# Shaping a nanobody against a DUF1877 family protein

The target is a DUF1877 family protein from Gammaproteobacteria, possibly a single domain of it.

Target sequence: MSIRVMELVALAEEELESLIEDDSLNFDDFLEDEDDSYQVNSLEGAWGVIWFILTDSAFDRDELYAPSVKVYDEEGEYEISTSFLSEAELVENDDSGWSECYYLSAGEVLQISRALNAFSLEDFAKRFSSTIFKKAASTGEIFGDSSWSKEENYTVLIDSYYKPFVEFFSNAATQGEAIIYAIG

The binder is a 125-residue nanobody, numbered sequentially along its chain rather than by an antibody scheme.

Starting sequence: EVQLQASGGGFVQPGGSLRLSCAASGYSVSSNSMGWFRQAPGKEREFVSAIFRGGSGNTYYADSVKGRFTISRDNSKNTVYLQMNSLRAEDTATYYCAPLEALLKGSGGNSYDYWGQGTQVTVSS

Predicted starting complex, target first:
Amino acid sequence: MSIRVMELVALAEEELESLIEDDSLNFDDFLEDEDDSYQVNSLEGAWGVIWFILTDSAFDRDELYAPSVKVYDEEGEYEISTSFLSEAELVENDDSGWSECYYLSAGEVLQISRALNAFSLEDFAKRFSSTIFKKAASTGEIFGDSSWSKEENYTVLIDSYYKPFVEFFSNAATQGEAIIYAIG
Amino acid sequence: EVQLQASGGGFVQPGGSLRLSCAASGYSVSSNSMGWFRQAPGKEREFVSAIFRGGSGNTYYADSVKGRFTISRDNSKNTVYLQMNSLRAEDTATYYCAPLEALLKGSGGNSYDYWGQGTQVTVSS
Repeated sequence: MSIRVMELVALAEEELESLIEDDSLNFDDFLEDEDDSYQVNSLEGAWGVIWFILTDSAFDRDELYAPSVKVYDEEGEYEISTSFLSEAELVENDDSGWSECYYLSAGEVLQISRALNAFSLEDFAKRFSSTIFKKAASTGEIFGDSSWSKEENYTVLIDSYYKPFVEFFSNAATQGEAIIYAIG
Repeated sequence: EVQLQASGGGFVQPGGSLRLSCAASGYSVSSNSMGWFRQAPGKEREFVSAIFRGGSGNTYYADSVKGRFTISRDNSKNTVYLQMNSLRAEDTATYYCAPLEALLKGSGGNSYDYWGQGTQVTVSS
């Protein structure tokens, strides 16, 4: 059984739109491009656990549920989804080894970044310890490498994957960038 | 056989600098996200820095080292580096390089032990 992984790339939205219109999008080109400054973030096999904790549900591209968090800023209070896949659009990516490819507009990246920053590490820990999450883990409903659902791996999950992932979105939002990501 | 060997440690005064190297064999540093980790006596290993897979590679740093340490990669030498500046006594530890997944216990995939011997960094006046 192979472990599916997730990789994320931030870039200018206009560039992404142009590449999509070119009808020859190949996700590996972002990962192998030595001349550009694409920001890349790798969730590797941890994506399934992080996905579940952020959305409180297993990955299902046809039935996504996105819990919301209240965000307070200079404009006031509003609710933002913590699910980055519920906002994503499927991208055709026939020429790469990645089975699924999605993108988030710059506006969606900004909204998700605000939700991620409002979702505290205490909130993450509560969901990680929840009966819903533990049941999903024990019944094989978590994609990627389900070993990341074990309590002994929690500190590494947070420090090596989750915190860098949150910072990745924050940086992309600050730059006004879109994000394309793939599961393969 | 996969080997990841950290080197370049030593004794240095506070405010000093060291550059650690991580030479890999049987394992591609360009195709994997790599990290530096450290362990002080009596403490658990802790994350220091990451460089993600991909060409230029995005980087990430623990708050305690941000602004002082720089991770980099030379794909032609299959080597990852950690430039450590403005060293402090609390940076004293054995430093290790490993794939980010190396701390994962009970993986259904690869159960390789990536840790090696590490390299000692001692910061003392």

The site on the target is rich in acidic residues. It includes strands bearing Glu7, Ser42 and Glu44, a stretch from Asp28 to Asp36, and a largely helical surface from Asp145 to Glu167.

Each candidate makes one substitution in the template, meaning the best design so far. All structures and outcomes here are computed, and none has been checked by experiment.

## Candidate 1: L100A

With L100A, the binder is predicted to bind the target far worse. Leu100, in the binder's CDR3 loop, only grazes the target's Glu44, Val156, Ser160 and Tyr161, yet alanine leaves no reliable bound pose. The leucine may fill space or support the loop more than its light contacts suggest.

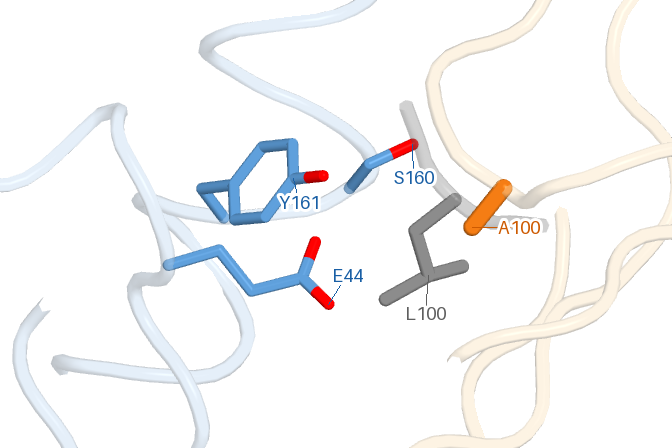
L100A near the target's Glu44, Ser160 and Tyr161, with the old side chain gray, the new one orange and target residues blue. Each close-up shows one of several predicted models, with close polar atoms joined by dashes; the text goes by what most predictions agree on, which may be fewer bonds.

## Candidate 2: L100I

The L100I variant is a drop, with far worse predicted binding. Isoleucine matches leucine in size and greasiness, but the model cannot settle on a complex. It branches closer to the backbone, which suggests that shape matters here.

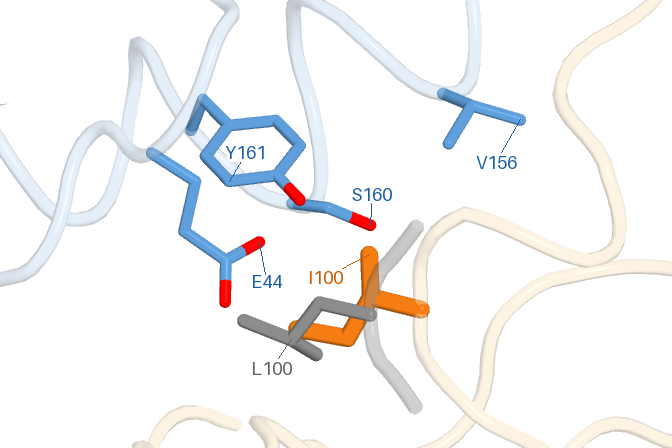
L100I with the target's Glu44, Val156, Ser160 and Tyr161.

## Candidate 3: L104Q

In the model, L104Q looks like a much worse binder than the template. Leu104 in CDR3 rests against the target's Ser147, Trp148 and Asn153, while the glutamine variant has no dependable placement. A polar amide is probably a poor replacement for hydrocarbon beside the tryptophan ring.

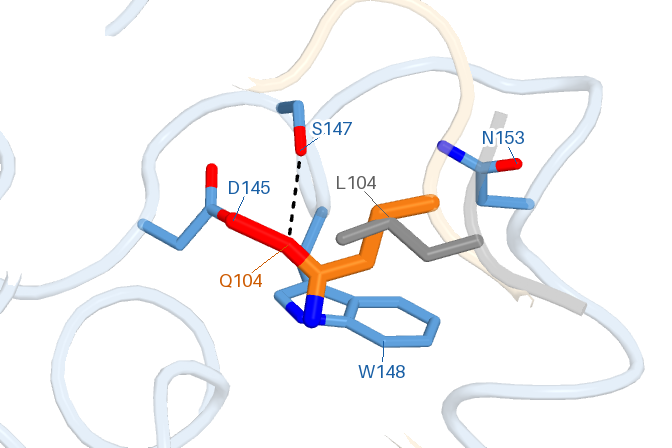
L104Q with the target's Asp145, Ser147, Trp148 and Asn153.

## Candidate 4: K105F

Should the binder carry K105F, its affinity is expected to fall sharply. Lys105 in CDR3 lies against the target's Glu152, and its backbone hydrogen bonds to Asn153. With phenylalanine the pose becomes uncertain. Losing a positive charge beside an acid may be more than this template can absorb.

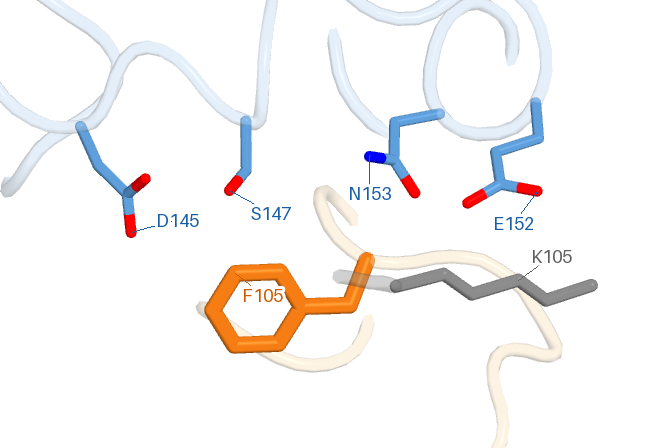
K105F laid onto the template's pose, with the target's Asp145, Ser147, Glu152 and Asn153.

## Candidate 5: L100G

L100G may render the binder far less potent, according to the prediction. Glycine removes the side chain that brushes the target's Ser160 and Tyr161, and no convincing complex emerges. It may both leave a gap and loosen CDR3.

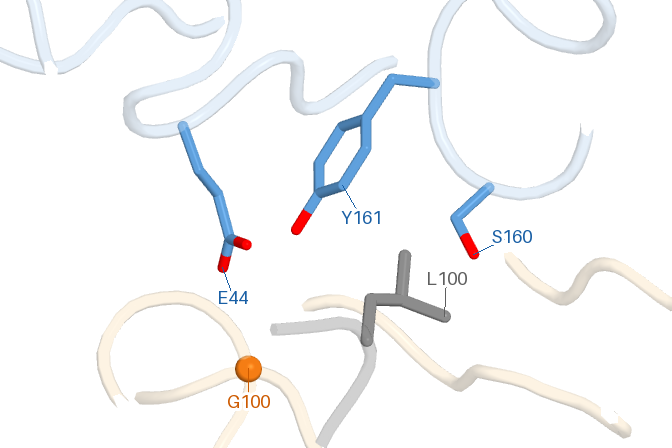
L100G with the target's Glu44, Ser160 and Tyr161.

## Candidate 6: G54R

If G54R is made, the binder is predicted to bind better. Gly54 in CDR2 hardly reaches the target's Leu31. Arginine packs against Glu7 and Leu31 and forms salt bridges with Asp28 and Glu32, so a long, positive side chain appears to suit this acidic patch.

The pose also shifts. The binder's Phe52 trades the target's Pro164 for Tyr161, its Ser56 meets Asp36, and its Asn58 hydrogen bonds to Ser42. These changes may share in the gain. G54R joins the template.

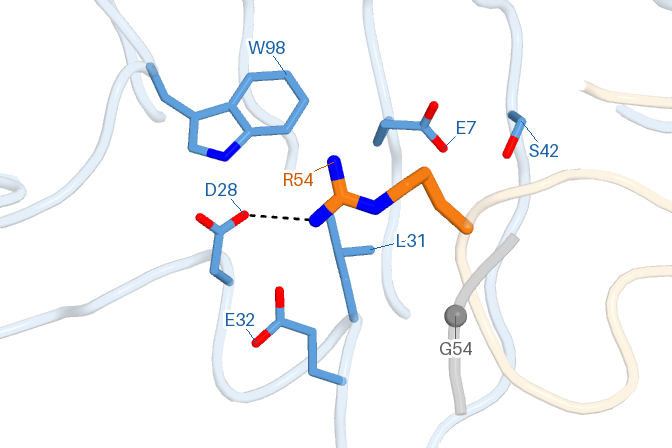
G54R with the target's Glu7, Asp28, Leu31, Glu32, Ser42 and Trp98.

## Candidate 7: S56R

S56R is one to discard, as its modelled binding is far worse. At this CDR2 position, serine and arginine both lie against the target's Asp36, and the new charge gains no salt bridge. The contacts do not explain the loss, but a nearby acid is evidently not enough to recommend arginine.

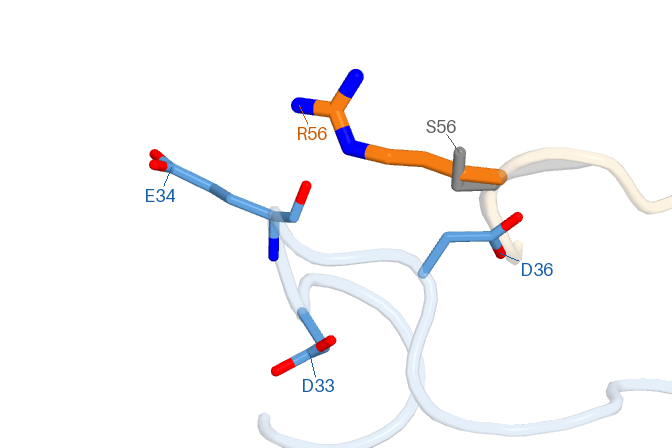
S56R with the target's Asp33, Glu34 and Asp36.

## Candidate 8: F52V

F52V looks like a far weaker binder than the template in the prediction. The ring of Phe52, in CDR2, sits against the target's Ser42 and Tyr161. Valine yields no trustworthy pose, perhaps because it is too short to span that space.

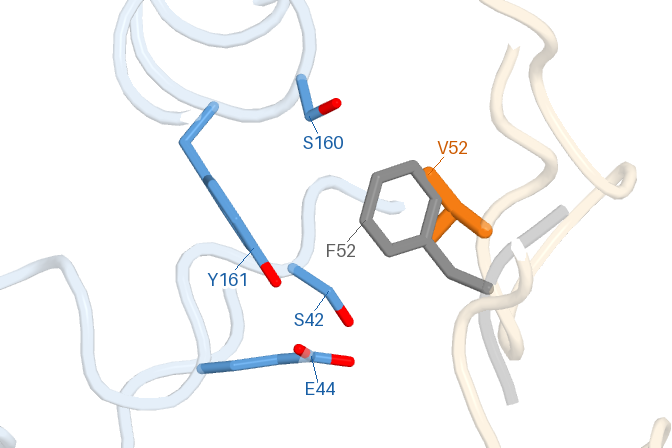
F52V with the target's Ser42, Glu44, Ser160 and Tyr161.

## Candidate 9: F52Q

Should the binder carry F52Q, its computed affinity drops steeply. Glutamine reaches farther than valine, but again no clear pose replaces the packing on the target's Ser42 and Tyr161. Together, these results suggest a need for a broad, flat ring.

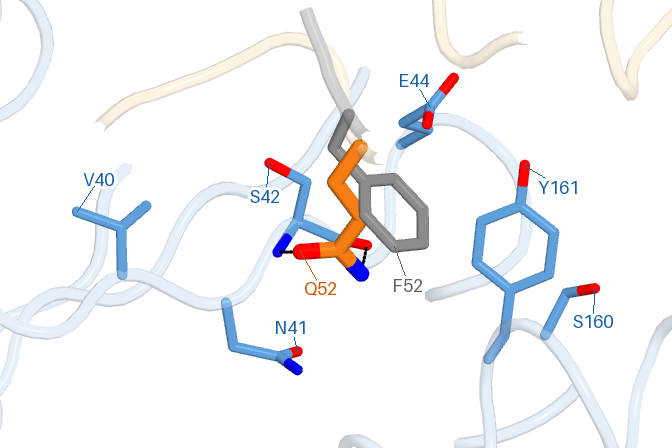
F52Q with the target's Val40, Asn41, Ser42, Glu44, Ser160 and Tyr161.

## Candidate 10: S56P

S56P is predicted to make the binder more potent than the template. Proline keeps serine's contact with the target's Asp36, and over in CDR3 the binder's Leu100 now packs on Tyr161. Proline restricts the backbone and may favor a useful CDR2 shape, though the contacts cannot establish that. The template now carries G54R and S56P.

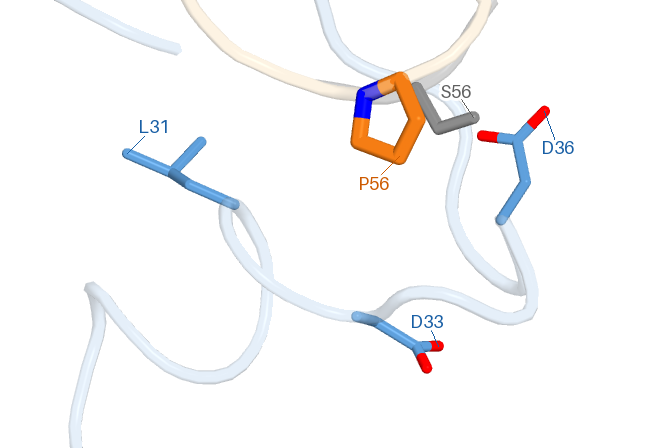
S56P with the target's Leu31, Asp33 and Asp36.

## Candidate 11: L103T

With L103T, the binder is expected to bind far worse. Both leucine and threonine at this CDR3 position touch the target's Val156, so the contact alone does not account for the difference. The smaller, more polar threonine probably covers that hydrophobic side chain less well.

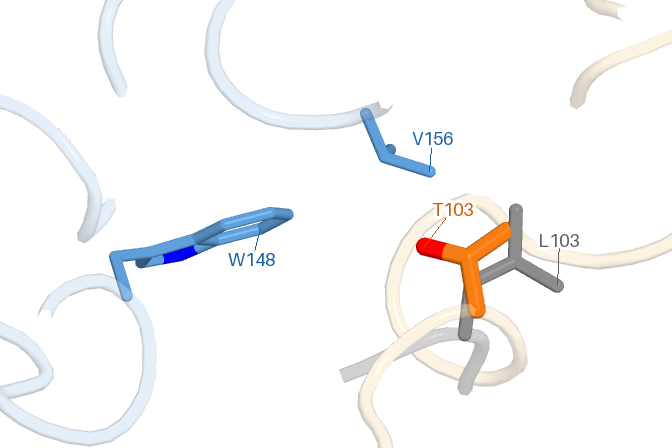
L103T with the target's Trp148 and Val156.

## Candidate 12: L100F

The L100F variant is a drop, predicted to bind much worse. In this template, Leu100 nestles against the target's Ser160 and Tyr161, whereas phenylalanine leaves the complex unresolved. A larger hydrophobic group fares as poorly as the smaller ones, pointing to a close steric fit.

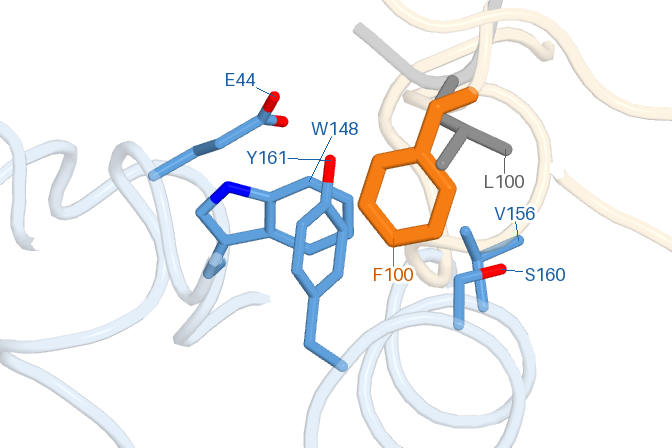
L100F laid onto the template's pose, with the target's Glu44, Trp148, Val156, Ser160 and Tyr161.

## Candidate 13: F52Y

In the model, F52Y looks like a better binder than the template. Tyrosine keeps the ring against the target's Ser42 and gains a hydrogen bond to the backbone of Ser160. Neither it nor the binder's Leu100 still packs on Tyr161, while the binder's framework Tyr60 picks up contact with Glu167.

The likely advantage is that tyrosine preserves the aromatic shape while adding a hydroxyl with a partner in reach. F52Y joins G54R and S56P in the template.

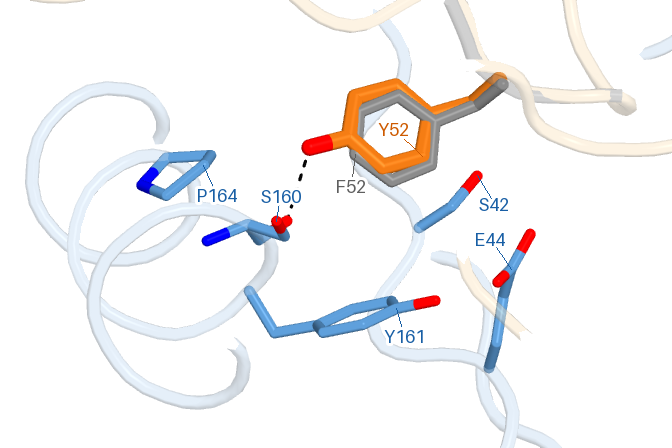
F52Y with the target's Ser42, Glu44, Ser160, Tyr161 and Pro164.

## Candidate 14: N58L

Should the binder carry N58L, its affinity is predicted to fall a long way. Asn58 in CDR2 packs against the target's Val40 and hydrogen bonds to Ser42. The leucine variant finds no secure pose. Leucine is similar in size but has no polar side-chain atoms, suggesting that the hydrogen bond matters.

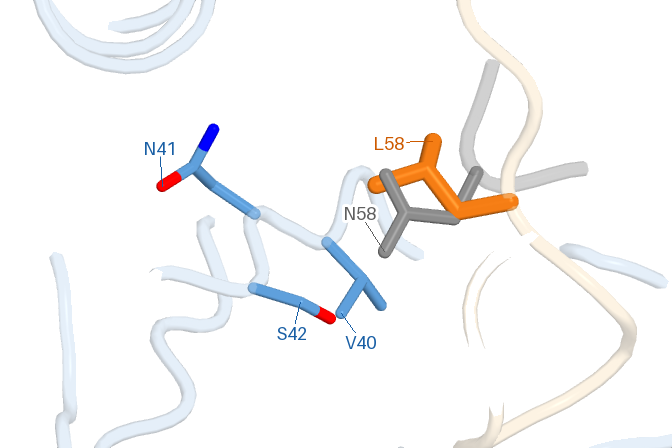
N58L with the target's Val40, Asn41 and Ser42.

## Candidate 15: K105F

K105F, made on the current template, may leave the binder about equally potent, by prediction. Lysine's contacts with the target's Glu152 and Asn153 disappear, and phenylalanine makes no lasting ones. Elsewhere, the binder's Arg54 regains a salt bridge to Glu32 and its Leu100 returns to Tyr161.

The same substitution was very costly in candidate 4, so the reworked CDR2 may now compensate for the loss. With nothing gained overall, Lys105 stays.

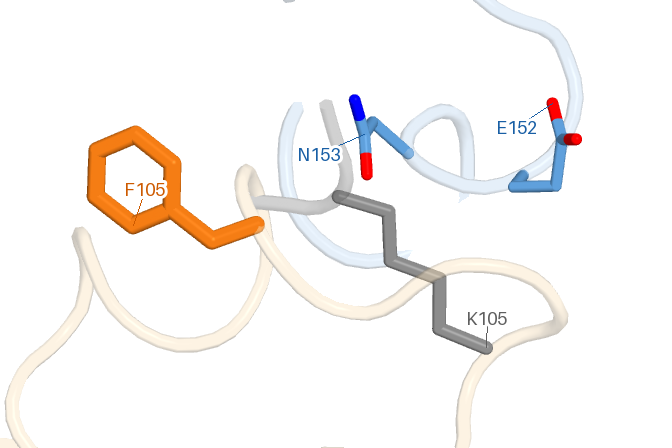
K105F with the target's Glu152 and Asn153.

## Candidate 16: P56H

If P56H is made, the binder is expected to bind about equally well. Proline touches only the target's Asp36, while histidine also reaches Glu32, Asp33 and Glu34. The wider contact brings no clear benefit, although the tie shows that proline's rigidity is not essential. The template keeps Pro56.

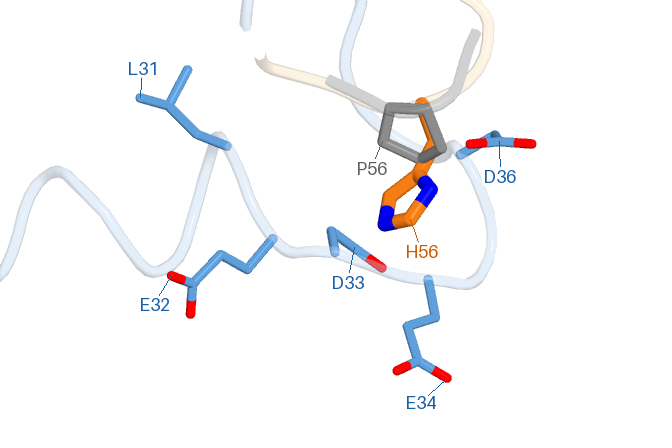
P56H with the target's Leu31, Glu32, Asp33, Glu34 and Asp36.

## Candidate 17: L100S

L100S is a discard, with far poorer computed binding. Leu100 now packs on the target's Ser160, and serine gives no credible docked arrangement. A small polar group apparently cannot stand in for leucine's shape either.

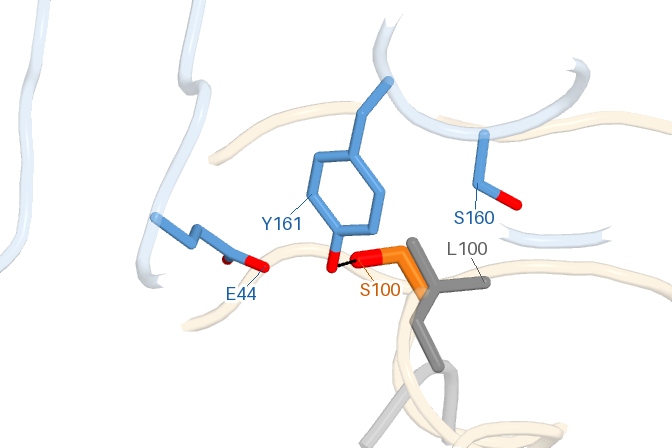
L100S with the target's Glu44, Ser160 and Tyr161.

## Candidate 18: G106V

In the prediction, G106V looks neither better nor worse than the template. Gly106 in CDR3 only skims the target's Ser147 and Lys150, and valine packs against Ser147. There seems to be room for a side chain but little reward for this one, so glycine remains.

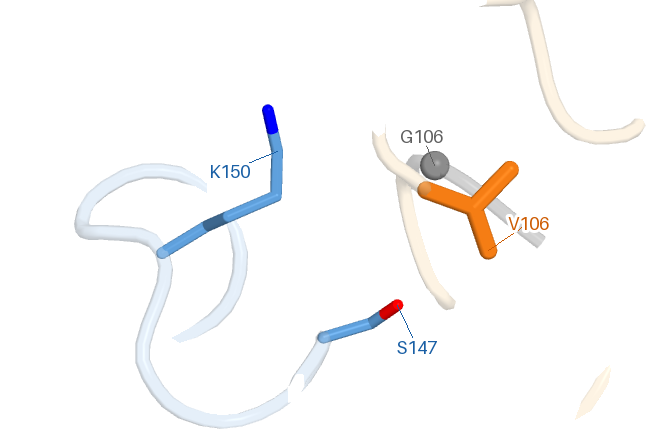
G106V with the target's Ser147 and Lys150.

## What this target wants from a binder

The best design is candidate 13, which carries F52Y, G54R and S56P, all in CDR2. It is predicted to bind far better than the starting nanobody, and its interface is modelled with confidence.

Final sequence: EVQLQASGGGFVQPGGSLRLSCAASGYSVSSNSMGWFRQAPGKEREFVSAIYRRGPGNTYYADSVKGRFTISRDNSKNTVYLQMNSLRAEDTATYYCAPLEALLKGSGGNSYDYWGQGTQVTVSS

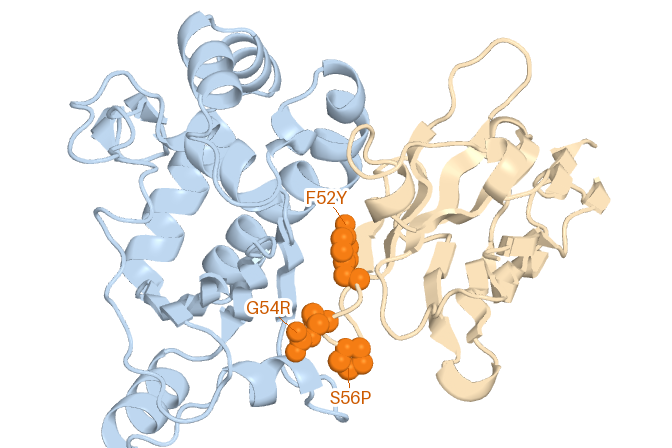
The final complex, with the target pale blue, the binder pale orange and the side chains that differ from the start as orange spheres.

In CDR2, the predictions favor chemistry matched to specific partners. Position 52 needs an aromatic ring, preferably tyrosine, which can hydrogen bond to the backbone of the target's Ser160. Arginine suits position 54, beside the target's Leu31 and Asp28. Proline or histidine serves at 56, and asparagine at 58 supplies a hydrogen bond to the target's Ser42.

In CDR3, they favor keeping leucine at 100, 103 and 104, against the target's Ser160, Val156 and Trp148 respectively. Position 100 accepts none of the replacements tried, even isoleucine. Lysine is the safer choice at 105, since phenylalanine is tolerated only with the improved CDR2, while 106 takes glycine or valine.

The binder's framework contributes too, though no candidate probes it. Phe47 packs on the target's Asp159 and Ser160, Tyr60 packs on Lys163, Pro164 and Glu167, and Lys66 forms a salt bridge with Glu167.

The predictions argue against losing the ring at 52, removing the amide at 58, putting polar residues in place of the CDR3 leucines, or adding arginine at 56 simply because the surface nearby is acidic.